Reading an antibody interface with a Lacal_2735 family protein

The target is a Lacal_2735 family protein from Bacteroidales, or possibly one domain of it. The site is mostly helical and mixes aromatic and aliphatic side chains with polar and charged ones.

Target sequence: MEKYNRIVIELYKKCFSDHINGKEIDENVVSEAQKELNFAIDKAKVHNEPTDELESLKEDINHLKYNLL

The binder is an antibody Fv, starting from these VH and VL chains: VH: QVQLVQSGAEVKKPGASVKVSCKASGYTFLLYAINWMRQAPGQGLEWMGWILIVIDWTTYADKFQGRVTFTLDTSISTAYMELSRLRSDDTAVYYCARGLTTLPTLLGLAIWGQGTLVTVSS VL: DVVMTQSPLSLPVTLGQPASISCRSSQSLLKRDGKSALHWYLQKPGQSPQLLIYEASNRFSGVPDRFSGSGSGTDFTLKISRVEAEDVGVYYCMQDKRYPPTFGQGTKLEIK

The predicted pose of the binder on its target:
Amino acid sequence: MEKYNRIVIELYKKCFSDHINGKEIDENVVSEAQKELNFAIDKAKVHNEPTDELESLKEDINHLKYNLL
Amino acid sequence: QVQLVQSGAEVKKPGASVKVSCKASGYTFLLYAINWMRQAPGQGLEWMGWILIVIDWTTYADKFQGRVTFTLDTSISTAYMELSRLRSDDTAVYYCARGLTTLPTLLGLAIWGQGTLVTVSS
Amino acid sequence: DVVMTQSPLSLPVTLGQPASISCRSSQSLLKRDGKSALHWYLQKPGQSPQLLIYEASNRFSGVPDRFSGSGSGTDFTLKISRVEAEDVGVYYCMQDKRYPPTFGQGTKLEIK
């Protein structure tokens, strides 16, 4: 998955792991994840690459933000 | 027509392993997690874990940690659950299920496979 | 783990009459958006579970409007306004706010 940088995956896992463990999700981590995903999506568009997987991860972060924060 | 179709029933001896398949169709396999549950005869449902396919990230229930492995073959939209060192109390119907959203668990499990009976007997 | 307790465990009902099933969680399932992470399933005889209600009160696609869910936090109720023969089976509540996701023990609905 070359279109996913390590930072995006780590931020996603952090947000979801905090939810799983009953910890409050850090809003700064959510914001950073959103920024990194938007950047990765823009980069994929510039290179004419599919964005559906990145958009799915972005939707998941939005769900965590609106449903669990 | 979103569908999860599982492999057929299996009979195993104690100490053996079993591998159950779950083939997805009608949706983008990569974007949704697959959850695994089991149901012993006459008993309720027990969650075993999930695999988040897009990033190949697994979470196993503590009870099954060390005995269960979730794997994928994305070329055929298929998820696998392998349970090792079987014992008689592993006799159950095993289910795969997909959530309503791309999150592994949050808004419930919308799509279920038909179930796979695994019988473990001496 | 969050313990989900259903009541009753056995529910004989006359066709056309209402039915009510209670589910109680050992911890609050209330999320920050005001919704509860509580879902209801029906497992008909010989079938896999099917989603009926998600987030306490939202009917899943294709579920008849005689099914309704209510409650918040720790106390939840599933109601069937008029029981039909096809409603026979075991009803489960399930929470997914906390790891691990857990199910209630089930309520078997039968026609008497």
């Amino acid at each position: 998955m070359e279109k996913y940088n390590r930072i995006v995956i780590e931020l996603y896992k952090k947000c979801f792991s905090d939810h799983i463990n009953g910890k409050e999700i850090d809003e700064n981590v959510v914001s950073e994840a959103q920024k990194e995903l938007n950047f990765a999506i823009d980069k994929a568009k510039v290179h004419n690459e599919p964005t559906d997987e990145l958009e799915s991860l972005k939707e998941d972060i939005n769900h965590l933000k609106y449903n669990l924060l | 027509q979103v569908q999860l179709v599982q492999s057929g029933a299996e009979v195993k001896k104690p100490g053996a392993s079993v591998k159950v398949s779950c083939k997805a169709s009608g949706y983008t396999f990569l974007l949704y997690a697959i959850n695994w549950m089991r149901q012993a005869p006459g008993q309720g449902l027990e969650w075993m874990g999930w695999i988040l396919i897009v990033i190949d990230w697994t979470t196993y229930a503590d009870k099954f940690q060390g005995r269960v492995t979730f794997t994928l073959d994305t070329s055929i939209s298929t998820a696998y659950m392998e349970l090792s060192r079987l014992r008689s109390d592993d006799t159950a119907v095993y289910y795969c299920a997909r959530g309503l959203t791309t999150l592994p668990t949050l808004l419930g499990l919308a799509i279920w496979g038909q179930g796979t009976l695994v019988t473990v007997s001496s | 783990d969050v313990v989900m307790t259903q009541s009753p465990l056995s529910l004989p009902v006359t066709l056309g009459q209402p039915a009510s099933i209670s589910c109680r969680s050992s911890q609050s399932l209330l999320k920050r958006d005001g919704k509860s992470a509580l879902h209801w399933y029906l497992q008909k005889p010989g079938q896999s579970p099917q989603l009926l209600i998600y987030e306490a009160s939202n009917r899943f696609s294709g579920v008849p409007d005689r099914f309704s869910g209510s409650g918040s936090g720790t106390d939840f109720t599933l109601k069937i306004s008029r029981v039909e023969a096809e409603d026979v089976g075991v009803y489960y509540c399930m929470q997914d706010k906390r790891y691990p996701p857990t199910f209630g023990q089930g309520t078997k609905l039968e026609i008497k």

Numbering runs sequentially along each chain, without an antibody numbering scheme. Every structure and binding effect described here is a computational prediction, not a measurement. Each mutant is made from the current lead and compared with it.

With VL Lys31 changed to Arg in CDR-L1, binding is expected to stay level with the starting design. Lysine lies against target Asn67 and Leu68, while arginine keeps only Asn67, and the backbone of VH Leu103 gains a hydrogen bond to target Asp60. The two long, positive side chains seem interchangeable here, and the lead is unchanged.

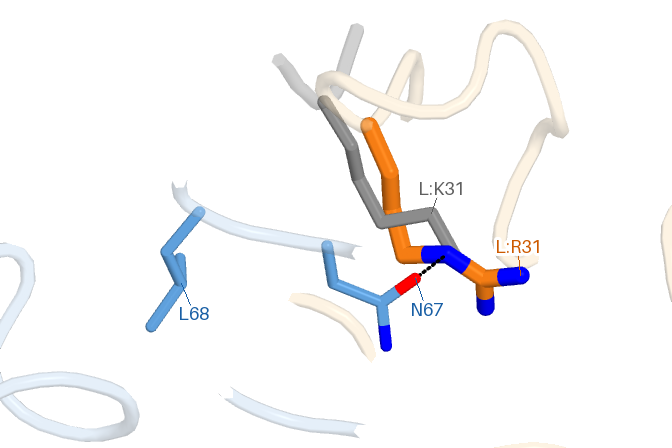
VL Lys31 to Arg near target Asn67 and Leu68, with the old side chain gray, the new one orange and target residues blue. Only one of the repeated predictions is pictured each time, with dashes for its possible hydrogen bonds; the discussion ignores those that don't recur across predictions.

Against the current lead, VH Trp57 to Met in CDR-H2 ties on predicted affinity. Tryptophan rests on target Lys13 and Phe16, but methionine cannot be placed reliably, so the contacts leave the tie unexplained. Tryptophan stays.

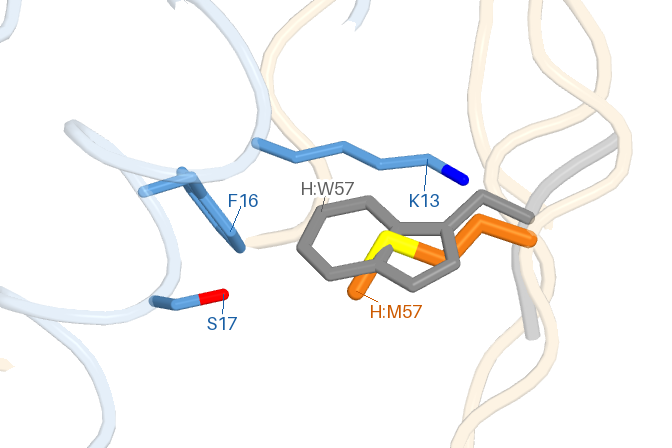
VH Trp57 to Met, laid onto the earlier design's pose, with target Lys13, Phe16 and Ser17.

The model suggests that VH Thr102 to Lys, in CDR-H3, loosens binding. Threonine hydrogen-bonds to target Asp60. Lysine could in principle pair with that acid, but its position is uncertain, and the mutation is dropped.

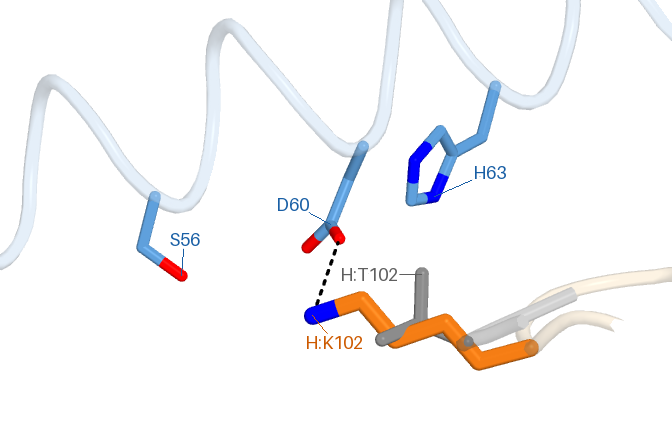
VH Thr102 to Lys, with target Ser56, Asp60 and His63.

Put simply, VH Thr102 to Arg is predicted to make the binder stick less tightly. Like lysine, arginine has no well-defined placement to replace the bond to target Asp60. Threonine stays, and the two results suggest that long, positive side chains fit poorly here despite the nearby acid.

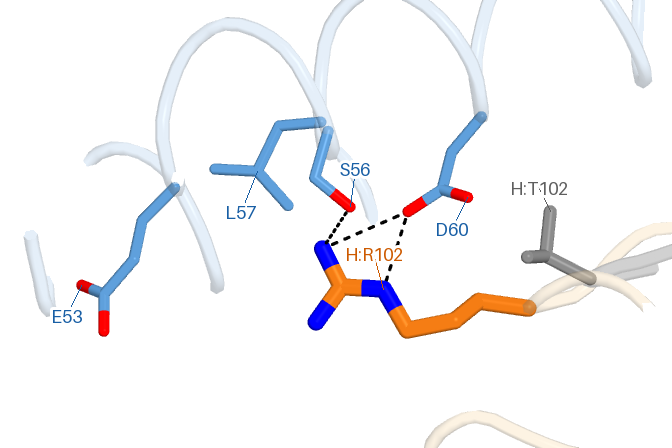
VH Thr102 to Arg, with target Glu53, Ser56, Leu57 and Asp60.

On this prediction, VH Leu30 to Asn in CDR-H1 would make binding much stronger. Leucine merely leans on target Glu53, whereas asparagine hydrogen-bonds to it, and an amide is plausibly a better neighbor for a carboxylate than a hydrocarbon is. Elsewhere, VH Val54 reaches target Leu57 and VH Trp57 reaches target Ile20, while VH Trp50 leaves target Phe16. This mutant becomes the current lead.

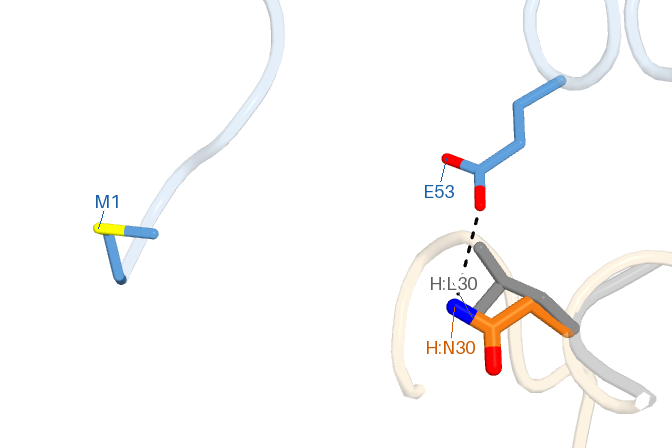
VH Leu30 to Asn, with target Met1 and Glu53.

With VH Thr59 to Glu in CDR-H2, the modeled grip is looser than before. Both residues touch target Ile20, so the contacts offer no clear cause, though a charge beside that nonpolar side chain may be costly. Threonine is kept.

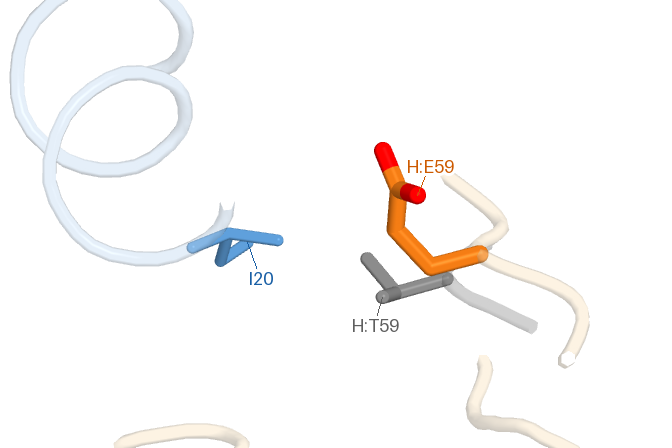
VH Thr59 to Glu, with target Ile20.

Once VH Leu31 is changed to Gly in CDR-H1, binding is expected to decrease. Leucine sits against target Glu53, while glycine only grazes target Ser56. Removing the side chain probably sacrifices contact surface and may make the loop floppier, so the lead keeps leucine.

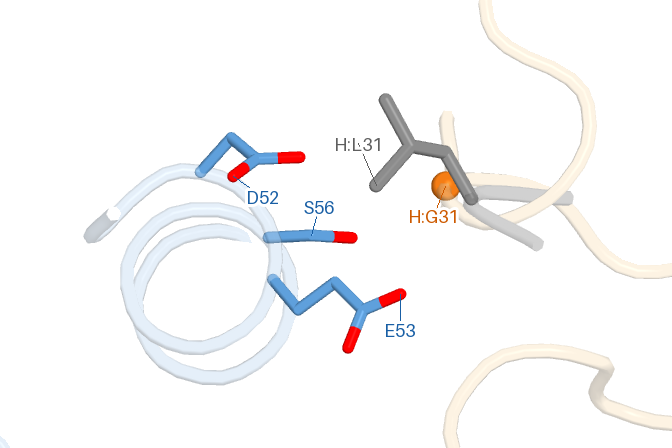
VH Leu31 to Gly, with target Asp52, Glu53 and Ser56.

VH Ile55 to Val, in CDR-H2, ties with the current lead on computed affinity. Valine retains isoleucine's contacts with target Tyr12, Lys13 and Leu57 and adds Ile9. Meanwhile VH Trp57 trades target Tyr12 for Ser17, and VH Leu106 meets target Leu68. Either branched hydrophobic residue appears to suit this patch, and isoleucine remains.

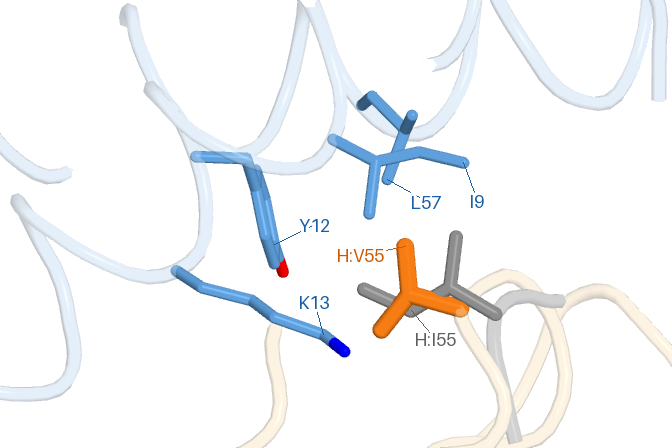
VH Ile55 to Val, with target Ile9, Tyr12, Lys13 and Leu57.

The modeled complex suggests that VH Leu52 to Val, also in CDR-H2, leaves binding about the same. Both side chains lie against target Tyr12, which may be why shortening matters little. VH Leu106 picks up target Leu68 and the VL Lys97 backbone hydrogen-bonds to target His19, without evident benefit. The lead stands.

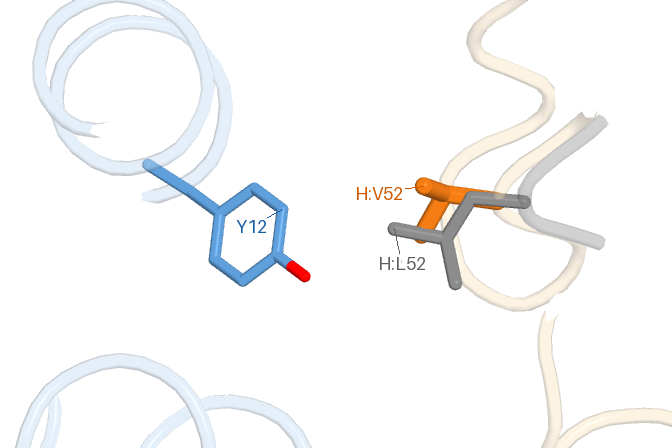
VH Leu52 to Val, with target Tyr12.

VL Arg32 to Ser, in CDR-L1, is predicted to make the binder stick less tightly. Arginine rests against Leu69, the last residue of the target sequence. Serine keeps that contact and adds a hydrogen bond to the same residue's backbone, so the contacts do not explain the decline. Arginine stays.

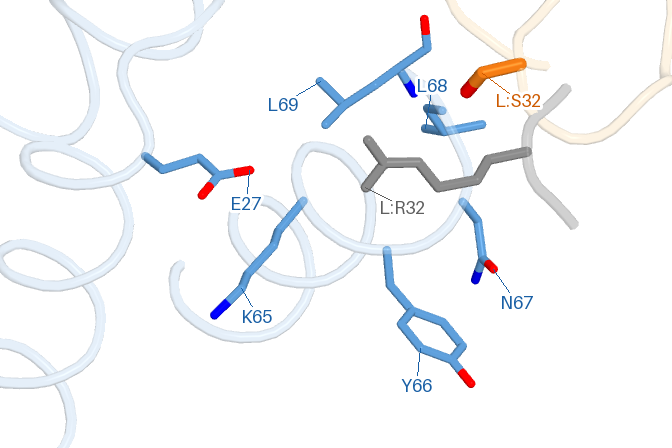
VL Arg32 to Ser, with target Glu27 and Lys65 through Leu69.

On this prediction, VL Arg32 to Glu would make binding weaker. Yet glutamate touches target Asn67 and Leu68 as well as Leu69, and forms a main-chain hydrogen bond with Asn67, although VH Trp57 loses target Ile20. Both replacements remove a positive charge, which may matter near this target's acidic groups. Neither is carried forward.

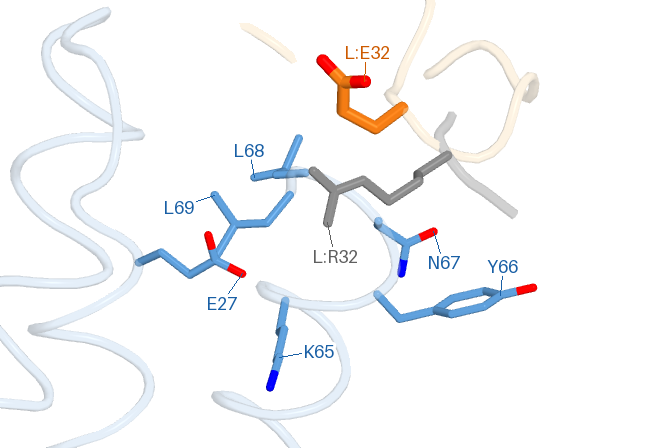
VL Arg32 to Glu, with target Glu27 and Lys65 through Leu69.

With VL Tyr99 to Phe in CDR-L3, the predicted grip is looser. Tyrosine contacts target His19 and Ile20, while phenylalanine reaches only Ile20. The hydroxyl may supply the reach or polarity needed beside the histidine, and tyrosine is retained.

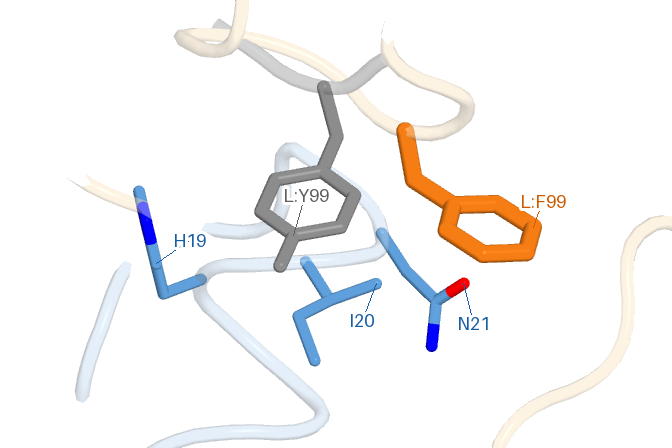
VL Tyr99 to Phe, with target His19, Ile20 and Asn21.

When VH Val54 is changed to Tyr in CDR-H2, binding is expected to fall sharply. Valine nestles among target Tyr4, Glu53 and Leu57. Tyrosine keeps only Leu57 of these and hydrogen-bonds to target Asp60. VH Trp50 regains target Phe16, but VH Asn30 loses its bond to Glu53, and VH Trp57 and Leu103 lose target Ile20 and Phe16, respectively. The bulky ring probably disturbs the wider interface, and valine stays.

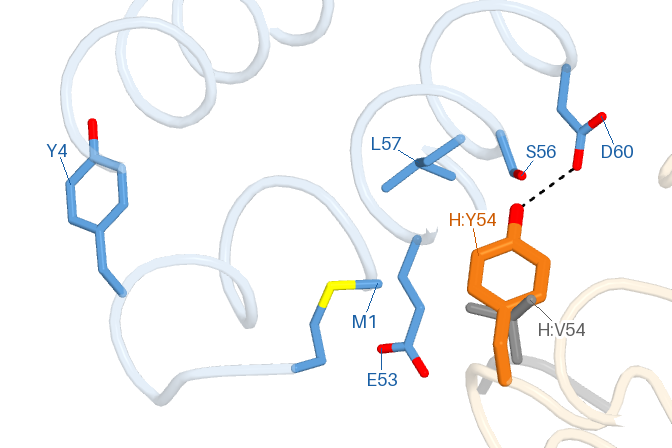
VH Val54 to Tyr, with target Tyr4, Glu53, Leu57 and Asp60 among the residues drawn.

Against the current lead, VH Leu52 to Arg wins by a wide margin on predicted affinity. Where leucine simply touches target Tyr12, arginine hydrogen-bonds to Tyr12 and to both the side chain and backbone of target Ser56, and forms a salt bridge with target Asp60. Nearby, VH Leu31 gains target Asp52 and Ser56. Arginine's length and charged tip likely engage polar groups that neither leucine nor valine can satisfy. This mutant takes over as the current lead.

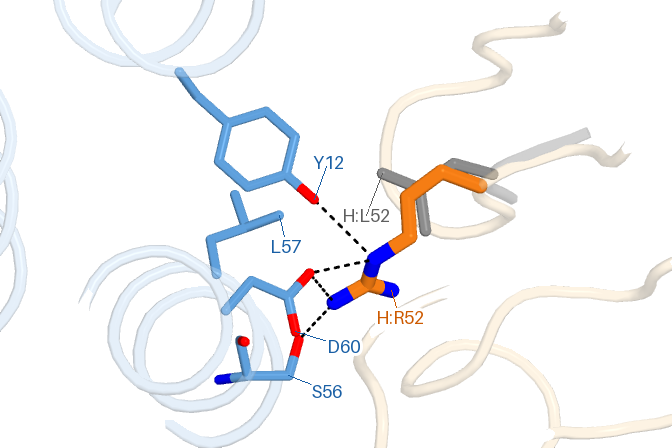
VH Leu52 to Arg, with target Tyr12, Ser56, Leu57 and Asp60.

The next mutant combines VH Thr58 to Lys, VH Pro104 to Leu, VL Lys31 to Arg and VL Lys97 to Leu, and the modeled complex suggests that together they tighten binding. In CDR-H3, VH Leu104 keeps proline's contact with target Phe16 and adds a backbone hydrogen bond to target Asp60, plausibly through the amide hydrogen that proline lacks. VL Arg31 exchanges lysine's hydrogen bond to target Asn67 for contact with Leu68. In CDR-L3, VL Leu97 brushes target His19, as lysine does, and also Leu68. VH position 58, in CDR-H2, has no lasting target contact either way.

Around them, VH Leu103, VH Thr105 and VL Arg32 gain target Glu59, Phe16 and Tyr66, respectively. VH Thr102 loses its bond to target Asp60, and both it and VH Leu31 leave target Ser56. No single mutation can take the credit, and all four are carried forward.

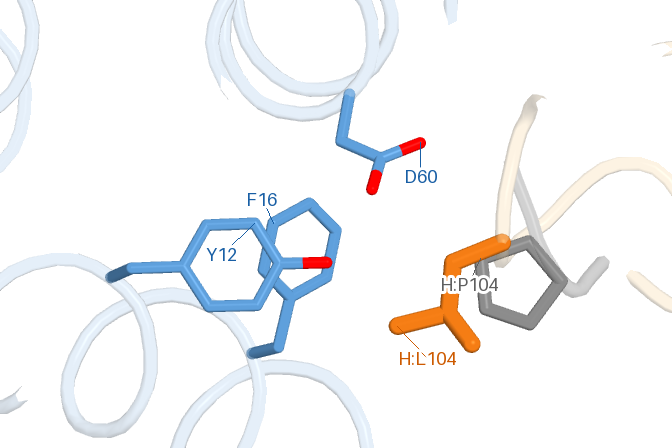
VH Pro104 to Leu, with target Tyr12, Phe16 and Asp60.

That mutant is the best overall, with a confidently modeled interface and far stronger predicted binding than the start. It carries VH Asn30, Arg52, Lys58 and Leu104, plus VL Arg31 and Leu97.

Final sequence: VH: QVQLVQSGAEVKKPGASVKVSCKASGYTFNLYAINWMRQAPGQGLEWMGWIRIVIDWKTYADKFQGRVTFTLDTSISTAYMELSRLRSDDTAVYYCARGLTTLLTLLGLAIWGQGTLVTVSS VL: DVVMTQSPLSLPVTLGQPASISCRSSQSLLRRDGKSALHWYLQKPGQSPQLLIYEASNRFSGVPDRFSGSGSGTDFTLKISRVEAEDVGVYYCMQDLRYPPTFGQGTKLEIK

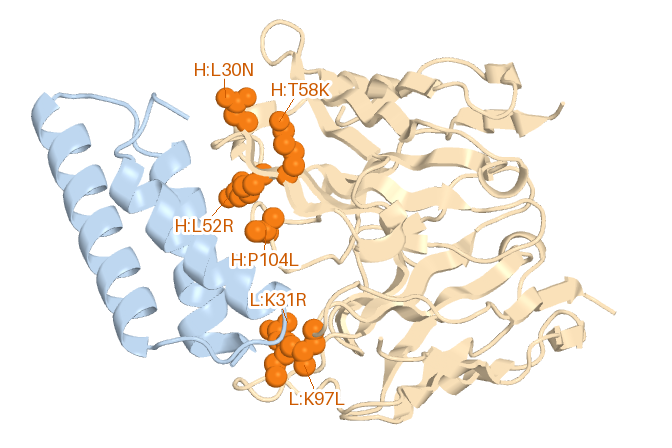
The whole final complex, with the target pale blue, the binder pale orange and side chains that differ from the start as orange spheres.

For this target, the predictions most clearly favor well-placed polar partners for the acidic helix: an amide at VH 30 for target Glu53, and arginine at VH 52 for target Ser56 and Asp60 and neighboring Tyr12. Beside these, they favor a compact hydrophobic residue at VH 54 and leucine over glycine at VH 31, while accepting isoleucine or valine at VH 55. VH Trp57, Leu104 and Thr105 cover target Phe16, although methionine is tolerated at VH 57 and Leu104 is supported only as part of a group. On VL, they favor tyrosine at 99 by target Ile20 and arginine at 32 by the target's tail.

The predictions argue against a bulky ring at VH 54, an acid at VH 59, long positive side chains at VH 102, and removing the charge at VL 32 or the hydroxyl at VL 99. An extra hydrogen bond alone does not guarantee better predicted binding, and seems to help only when the side chain also suits its surroundings.